Biochemist: The target is a DUF1844 domain-containing protein from Rhodopirellula bahusiensis, and the site is a helical surface rich in acidic and polar side chains. How does a binder grip something so well suited to water?

Structural biologist: It has to bury what nonpolar surface there is while giving the polar groups new partners. Every structure and binding effect we discuss is computed, not measured.

Biochemist: The target sequence is MEQIEEMGSKITTAFASGKPNDAHGELHEIGHLIECLPELAKKADLSSEQQDTVSEATEALMNAFGELDNTLHGGEEVDVDIVFEKISTQLKTLQPML

The starting design, a 92-residue minibinder, is PSVVAAIFLALAIIFIKLAKSKLSIEEKTRIAEGVLISVLEFLKAIGEDSPETIDEITKAYKVMYRDNIVDGKKNKKKRKKNREQFRKRLRN

The two are predicted to dock like this:
Amino acid sequence: MEQIEEMGSKITTAFASGKPNDAHGELHEIGHLIECLPELAKKADLSSEQQDTVSEATEALMNAFGELDNTLHGGEEVDVDIVFEKISTQLKTLQPML
Amino acid sequence: PSVVAAIFLALAIIFIKLAKSKLSIEEKTRIAEGVLISVLEFLKAIGEDSPETIDEITKAYKVMYRDNIVDGKKNKKKRKKNREQFRKRLRN
């Protein structure tokens, strides 16, 4: 979780400062790490309820980071502040479990 | 793990269960607001009700309410398509 939080902060800073292309590699790397979270939750013997929460948070994070990546690939622009609130909320939800 | 982190987890679990329930939007909203009030009263009772903590909890509530109650089924297809496109790009 610590590495994912650091990478999320770098991505957020790059988009907020108007330099989103600086974070493109970080976006793809964080996407791979996030997809590992449900399996990590299972290996950590989290309860079924906690694993469901991790799975839902993972899907929300994939959507949020995907929205950011879309803007780098000719997709629709997004309200960066709303996307950042989504990311922050999900990472804070995951922190105590992982 | 802080009290705030535990509250975030509890809220996430509650909102997931509400989203899957067969209750009306009005009933889900009423329950969600009741839960928020209870959380804020709990924070006050244990002395963890700083303005920063209240702001964090309120923001998390708003995100979870929007994502699980308001945006519901209509936006689910859009979110799934978005995730699939991102996953495709990750493979390249």
């Amino acid at each position: 979780m610590e590495q994912i939080e650091e990478m999320g902060s770098k991505i957020t800073t790059a988009f907020a400062s108007g330099k989103p292309n600086d974070a493109h590699g970080e976006l793809h790397e964080i996407g791979h790490l996030i997809e590992c979270l449900p399996e990590l939750a299972k290996k950590a013997d989290l309860s079924s309820e906690q694993q469901d929460t991790v799975s839902e948070a993972t899907e929300a994070l994939m959507n949020a980071f995907g929205e950011l990546d879309n803007t780098l690939h000719g997709g629709e622009e997004v309200d960066v502040d709303i996307v950042f609130e989504k990311i922050s909320t999900q990472l804070k939800t995951l922190q105590p479990m992982l | 793990p802080s009290v705030v982190a535990a509250i975030f987890l509890a809220l996430a679990i509650i909102f997931i269960k509400l989203a899957k329930s067969k209750l009306s939007i009005e009933e889900k909203t009423r329950i969600a607001e009741g839960v928020l009030i209870s959380v804020l009263e709990f924070l006050k009772a244990i002395g963890e009700d700083s303005p920063e903590t209240i702001d964090e909890i309120t923001k998390a509530y708003k995100v979870m309410y929007r994502d699980n109650i308001v945006d519901g089924k209509k936006n689910k297809k859009k979110r799934k398509k978005n995730r699939e496109q991102f996953r495709k790009r990750l493979r390249n």

That is our first reference, and each candidate is built on and compared with the best so far. What do the binder mutations A60Y and L90P do?

Structural biologist: Computed binding goes down. Neither design has a reliable placement on the target, so contacts cannot explain it. Tyrosine adds bulk to helix 3, and proline may disrupt the end of helix 4.

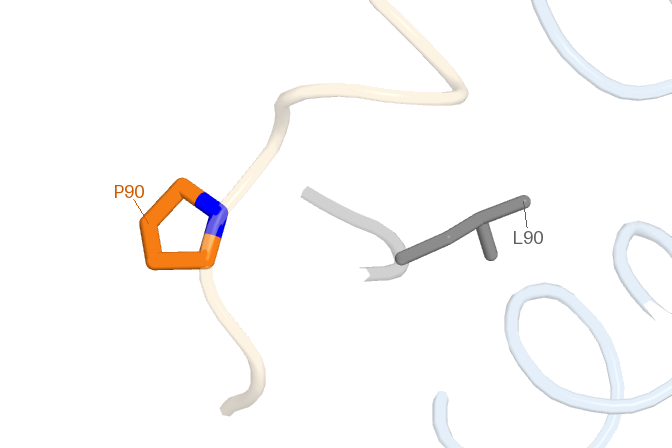
L90P, with the old binder laid onto the new pose and the old side chain gray, the new orange; target residues, blue in these close-ups, are too distant to appear. Only one of the repeated predictions is pictured each time, with dashes for its possible hydrogen bonds; some don't hold up in repeat predictions, and the text doesn't count them.

Biochemist: What about R79K with R83F, both in helix 4?

Structural biologist: That candidate underperforms in silico, and its position stays uncertain. Lysine keeps the charge, but phenylalanine gives up a cation that could suit an acidic surface.

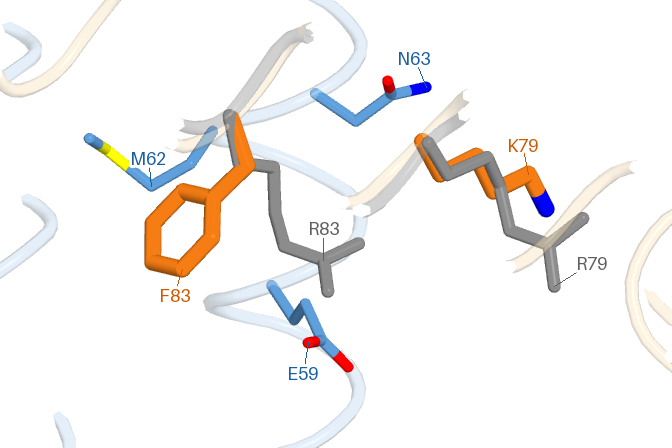
R83F and R79K, with the target's Glu59, Met62 and Asn63.

Biochemist: And E56K with F86W?

Structural biologist: The pair is predicted to be damaging. It reverses a charge in helix 3 and enlarges a ring in helix 4, but without a trustworthy pose I cannot blame either.

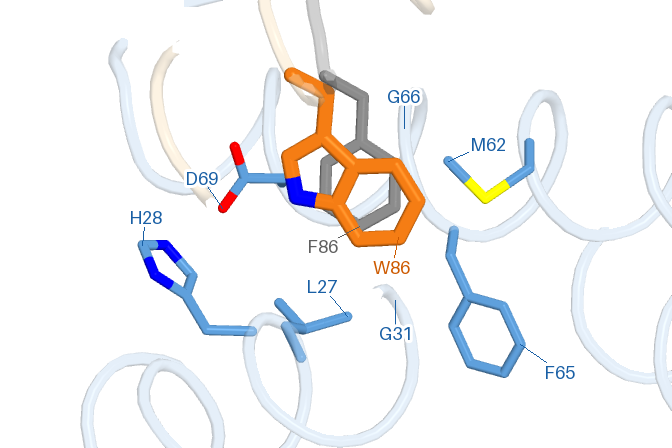
F86W, with target residues including Leu27, Met62 and Phe65.

Biochemist: Suppose helix 4 takes R83K and R89I.

Structural biologist: Computed binding falls. Two guanidinium groups, both versatile hydrogen-bond donors, disappear, though the docking is too doubtful to identify lost partners.

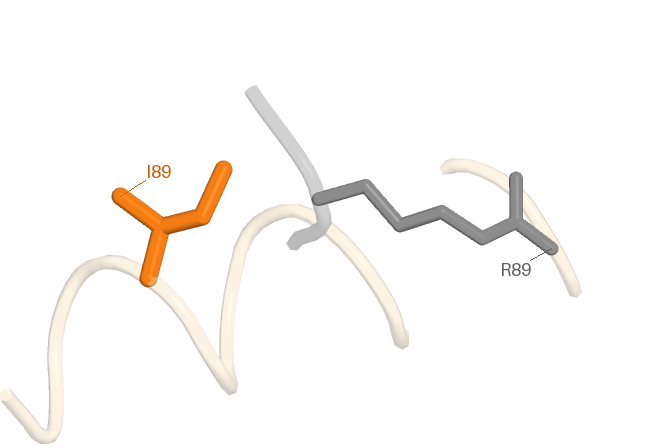
R89I, with the old binder laid onto the new pose and no target residue near enough to draw.

Biochemist: How do F8A, I16V and K74P fare?

Structural biologist: They underperform in silico, again with no settled binding mode. Trimming two hydrophobic side chains in helix 1 could cost packing, and proline could strain helix 4.

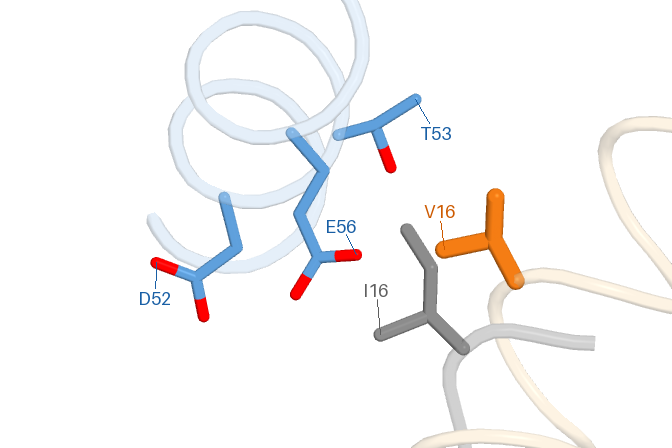
I16V, with the target's Asp52, Thr53 and Glu56.

Biochemist: What happens with Q85T and R87A?

Structural biologist: They are predicted to be tolerated, with little change, so the reference stays. Shortening these helix 4 side chains leaves the pose unresolved, which says little about their worth in a docked binder.

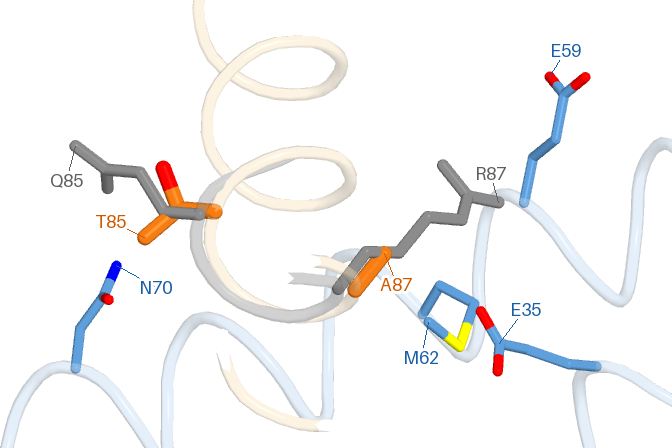
R87A and Q85T, with the target's Glu35, Glu59, Met62 and Asn70.

Biochemist: Take F8V, R79L and R87Q together.

Structural biologist: Computed binding goes down. Helix 1 loses an aromatic ring and helix 4 two positive charges, but there are no dependable contacts to interpret.

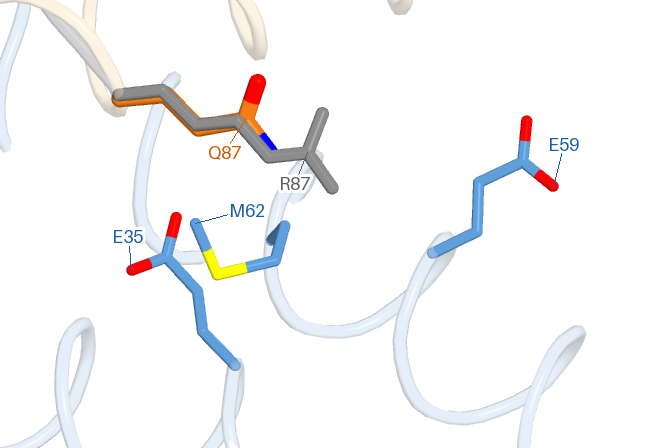
R87Q, with the target's Glu35, Glu59 and Met62.

Biochemist: And F8Y, R83M and Q85R?

Structural biologist: Computed binding is about level, and the reference stands. Position 8 stays aromatic and a positive charge moves along helix 4, with still no convincing placement.

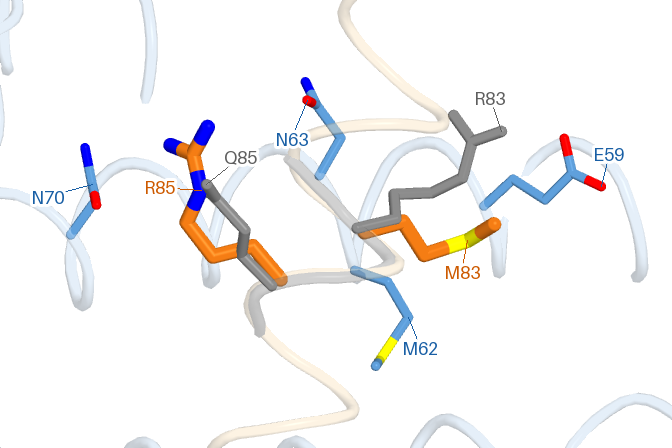
R83M and Q85R, with the target's Glu59, Met62, Asn63 and Asn70.

Biochemist: What do A5Y and L90M do?

Structural biologist: This candidate outperforms in silico and becomes the reference. A credible pose now appears. Tyr5 in helix 1 lies against the target's Lys92, Gln95 and Pro96. Met90 in helix 4 nestles among the target's His28, Gly31, His32 and Met62, its backbone hydrogen-bonding to His32.

A broad ring suits proline and lysine's hydrocarbon stem, while flexible methionine may fit where branched leucine does not. They arrive together, so neither gets sole credit.

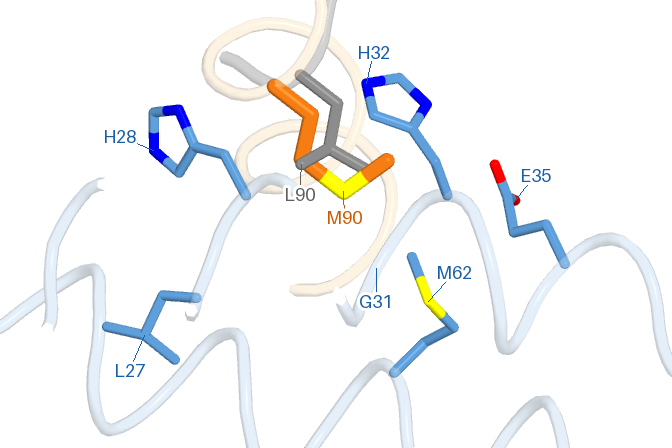
L90M, with target residues including His28, Gly31, His32 and Met62.

Biochemist: From there, what about A60G and D67E in helix 3?

Structural biologist: Computed binding goes up sharply, and both are carried forward. The binder's Asp67 only grazes the target's Lys86, whereas Glu67, a methylene longer, hydrogen-bonds to the target's Gln90. Position 60 just brushes the target's Thr89 as either alanine or glycine.

The binder's Ala12 also gains contact with the target's Thr93, and its Glu56 with the target's Lys92. Losing a methyl may let the helices settle closer, but that is an inference from a double mutation.

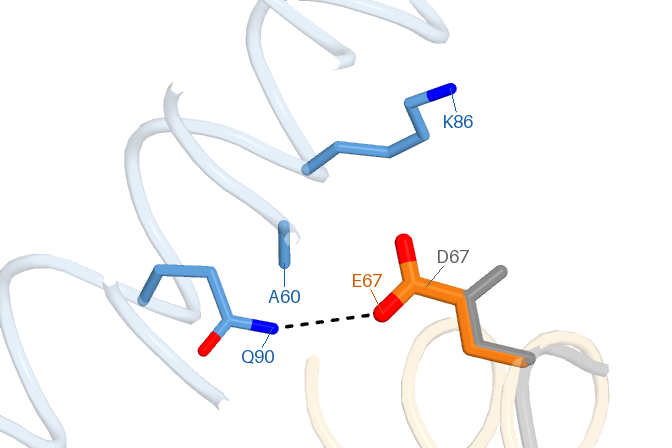
D67E, with the target's Ala60, Lys86 and Gln90.

Biochemist: How does R83N with M90S compare?

Structural biologist: It is predicted to be damaging. The binder's Arg83 lies along the target's Glu59, Met62 and Asn63, forming a salt bridge with Glu59. Asn83 offers hydrogen bonds to Glu59 and the target backbone, but no charge. Ser90 keeps the backbone bond to the target's His32 yet packs only against His28.

The binder's Asn82 also loses its bonds to the target's Asn63, and its Lys78 a salt bridge to the target's Glu76. A new bridge from the binder's Arg79 to the target's Glu56 apparently cannot compensate.

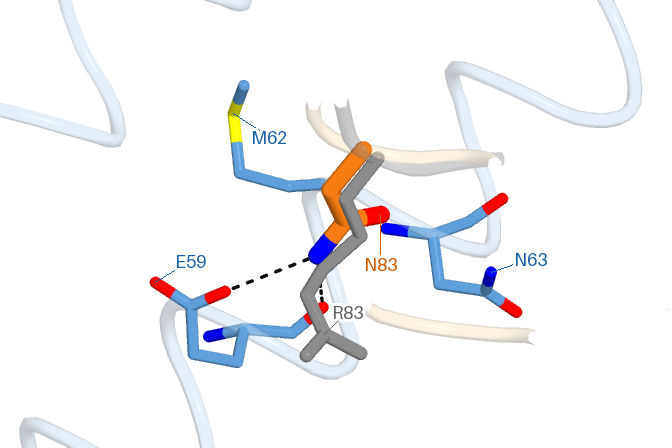
R83N, with the target's Glu59, Met62 and Asn63.

Biochemist: What if Y5A and G60A restore two original alanines?

Structural biologist: Computed binding drops steeply. Ala5 reaches only the target's Pro96, giving up Lys92 and Gln95, while position 60 still just skims the target's Thr89. The binder's Leu9 shifts from the target's Pro96 to Thr53, and the recently gained packing of its Ala12 and Glu56 disappears, although its Glu67 gains contact with the target's Lys86. This fits a role for the ring, the glycine or both in seating the binder.

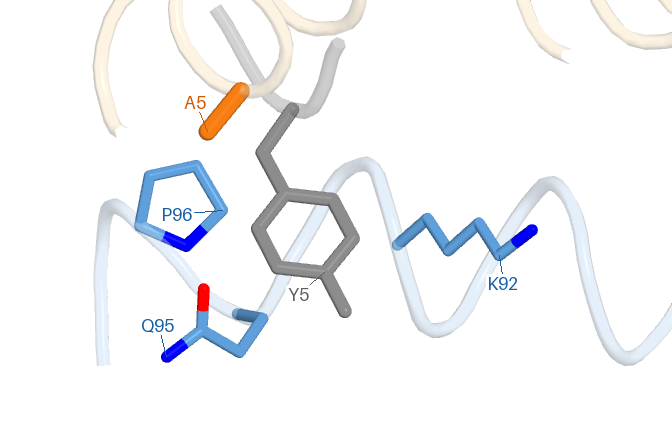
Y5A, with the target's Lys92, Gln95 and Pro96.

Biochemist: And A12S with R83H?

Structural biologist: That candidate underperforms badly in silico. Ser12 in helix 1 still touches the target's Thr93, though it puts a hydroxyl into a previously nonpolar contact. His83, shorter than arginine and mostly neutral, retains only the target's Met62, losing Asn63 and the Glu59 salt bridge. The binder's Lys59, Lys78 and Asn82 lose contacts too. Arg83 looks valuable, but it is never changed alone.

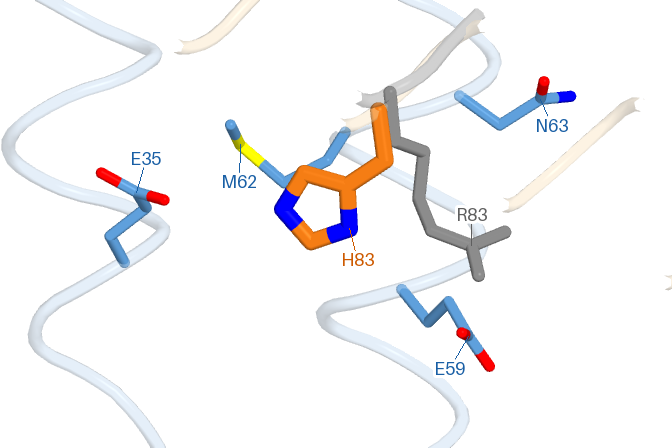
R83H, with the target's Glu35, Glu59, Met62 and Asn63.

Biochemist: What comes of F8P, E56N and R89M?

Structural biologist: They are predicted to be severely damaging, and the pose becomes unreliable. In the reference, Phe8 rests on the target's Thr89 and Lys92, and the binder's Glu56 pairs with that lysine. Arg89 forms a salt bridge with the target's Asp69, hydrogen-bonds to Asn70 and touches His73, while its backbone bonds to His28. Neutral replacements cannot make those salt bridges, and proline probably distorts helix 1.

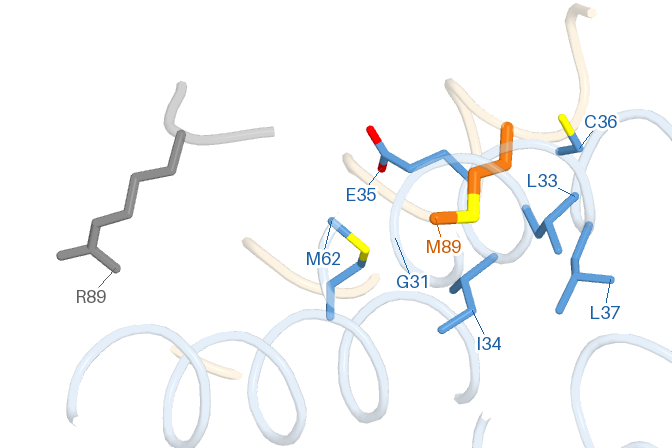
R89M, with the variant laid onto the earlier design's pose and target residues including Gly31, Glu35 and Met62.

Biochemist: How about L9M, K20R and K59R?

Structural biologist: The trio is predicted to be advantageous and becomes the reference. In helix 1, Met9 covers the target's Pro96 and Met97, as leucine does. Lys20 pairs only with the target's Asp52, whereas Arg20 bridges both Asp52 and the target's Glu56. In helix 3, Arg59 adds a salt bridge to the target's Glu85, which Lys59 merely lies against. The binder's Ile13 also picks up the target's Thr53.

Arginine's reach and broad charged head plausibly suit these carboxylates, though the three effects cannot be separated.

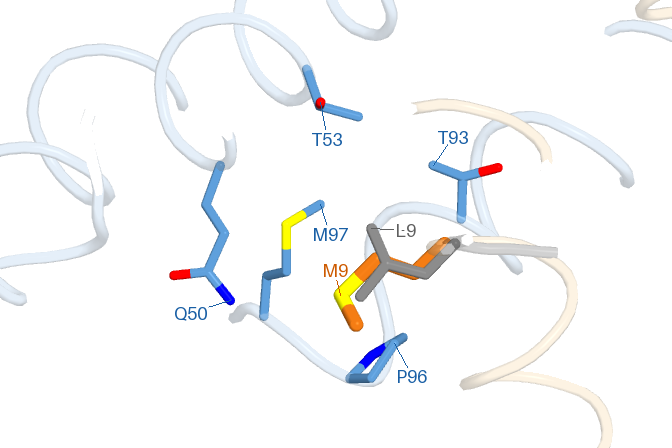
L9M, with target residues including Thr53, Pro96 and Met97.

Biochemist: And N82G with R87F?

Structural biologist: Computed binding plunges, and no dependable pose remains. In the reference, Asn82 hydrogen-bonds to the target's Asn63 and Asn70, and Arg87 forms a salt bridge with the target's Glu35. Neither replacement can supply those side-chain bonds, and glycine may loosen helix 4. Losing Arg87 is tolerated in the earlier R87A candidate, but that one has no defined interface to lose.

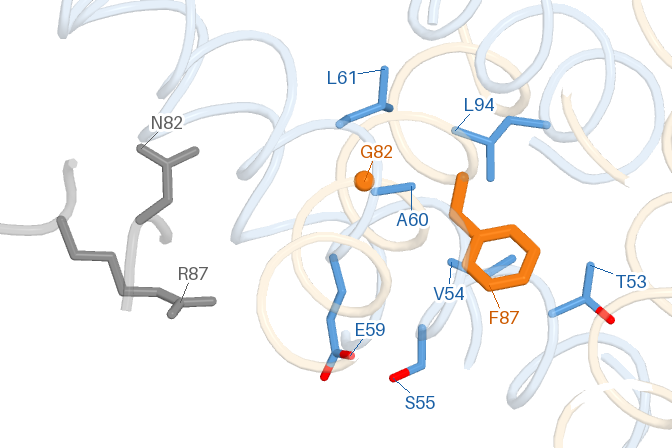
R87F and N82G, with the variant laid onto the earlier design's pose and target residues including Thr53, Glu59 and Ala60.

Biochemist: Which design comes out best overall?

Structural biologist: The one carrying A5Y, L9M, K20R, K59R, A60G, D67E and L90M. It far outperforms the start in silico and has a confidently predicted interface.

Its sequence is PSVVYAIFMALAIIFIKLARSKLSIEEKTRIAEGVLISVLEFLKAIGEDSPETIDEITRGYKVMYRENIVDGKKNKKKRKKNREQFRKRMRN

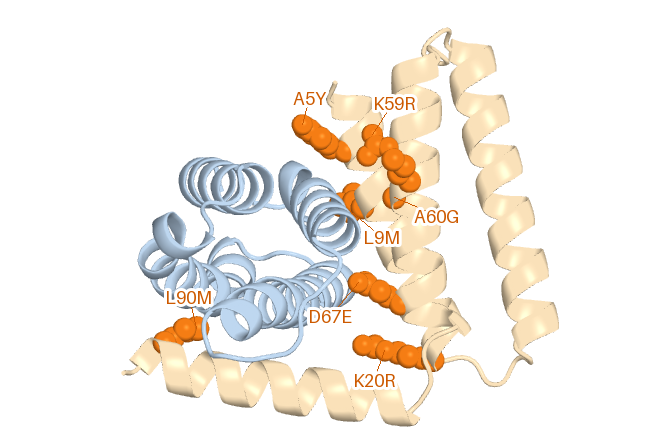
The whole final complex, with the target pale blue, the binder pale orange and side chains that differ from the start as orange spheres.

Biochemist: So what does this target want from a binder?

Structural biologist: The predictions favor hydrophobic packing flanked by matched charges. On helix 1, that means aromatic rings at 5 and 8 and nonpolar side chains at 9, 12, 13 and 16, covering the target's surface around Thr53 and from Thr89 to Met97. Lys17 and Arg20 meet the target's Glu49, Asp52 and Glu56.

On helix 3, they favor glutamate at 56 for the target's Lys92 and at 67 for its Gln90, arginine at 59 for its Glu85, and glycine at 60, with Val63 and Met64 against its Thr89.

On helix 4, Phe86 and Met90 fill the patch around the target's Gly31 and Met62. Asn82 supplies hydrogen bonds, and arginines at 83, 87 and 89 pair with the target's Glu59, Glu35 and Asp69.

The predictions argue against prolines within helices, shrinking the packing residues and neutralizing paired charges. Since every candidate combines mutations, the evidence supports this overall pattern more firmly than any single position.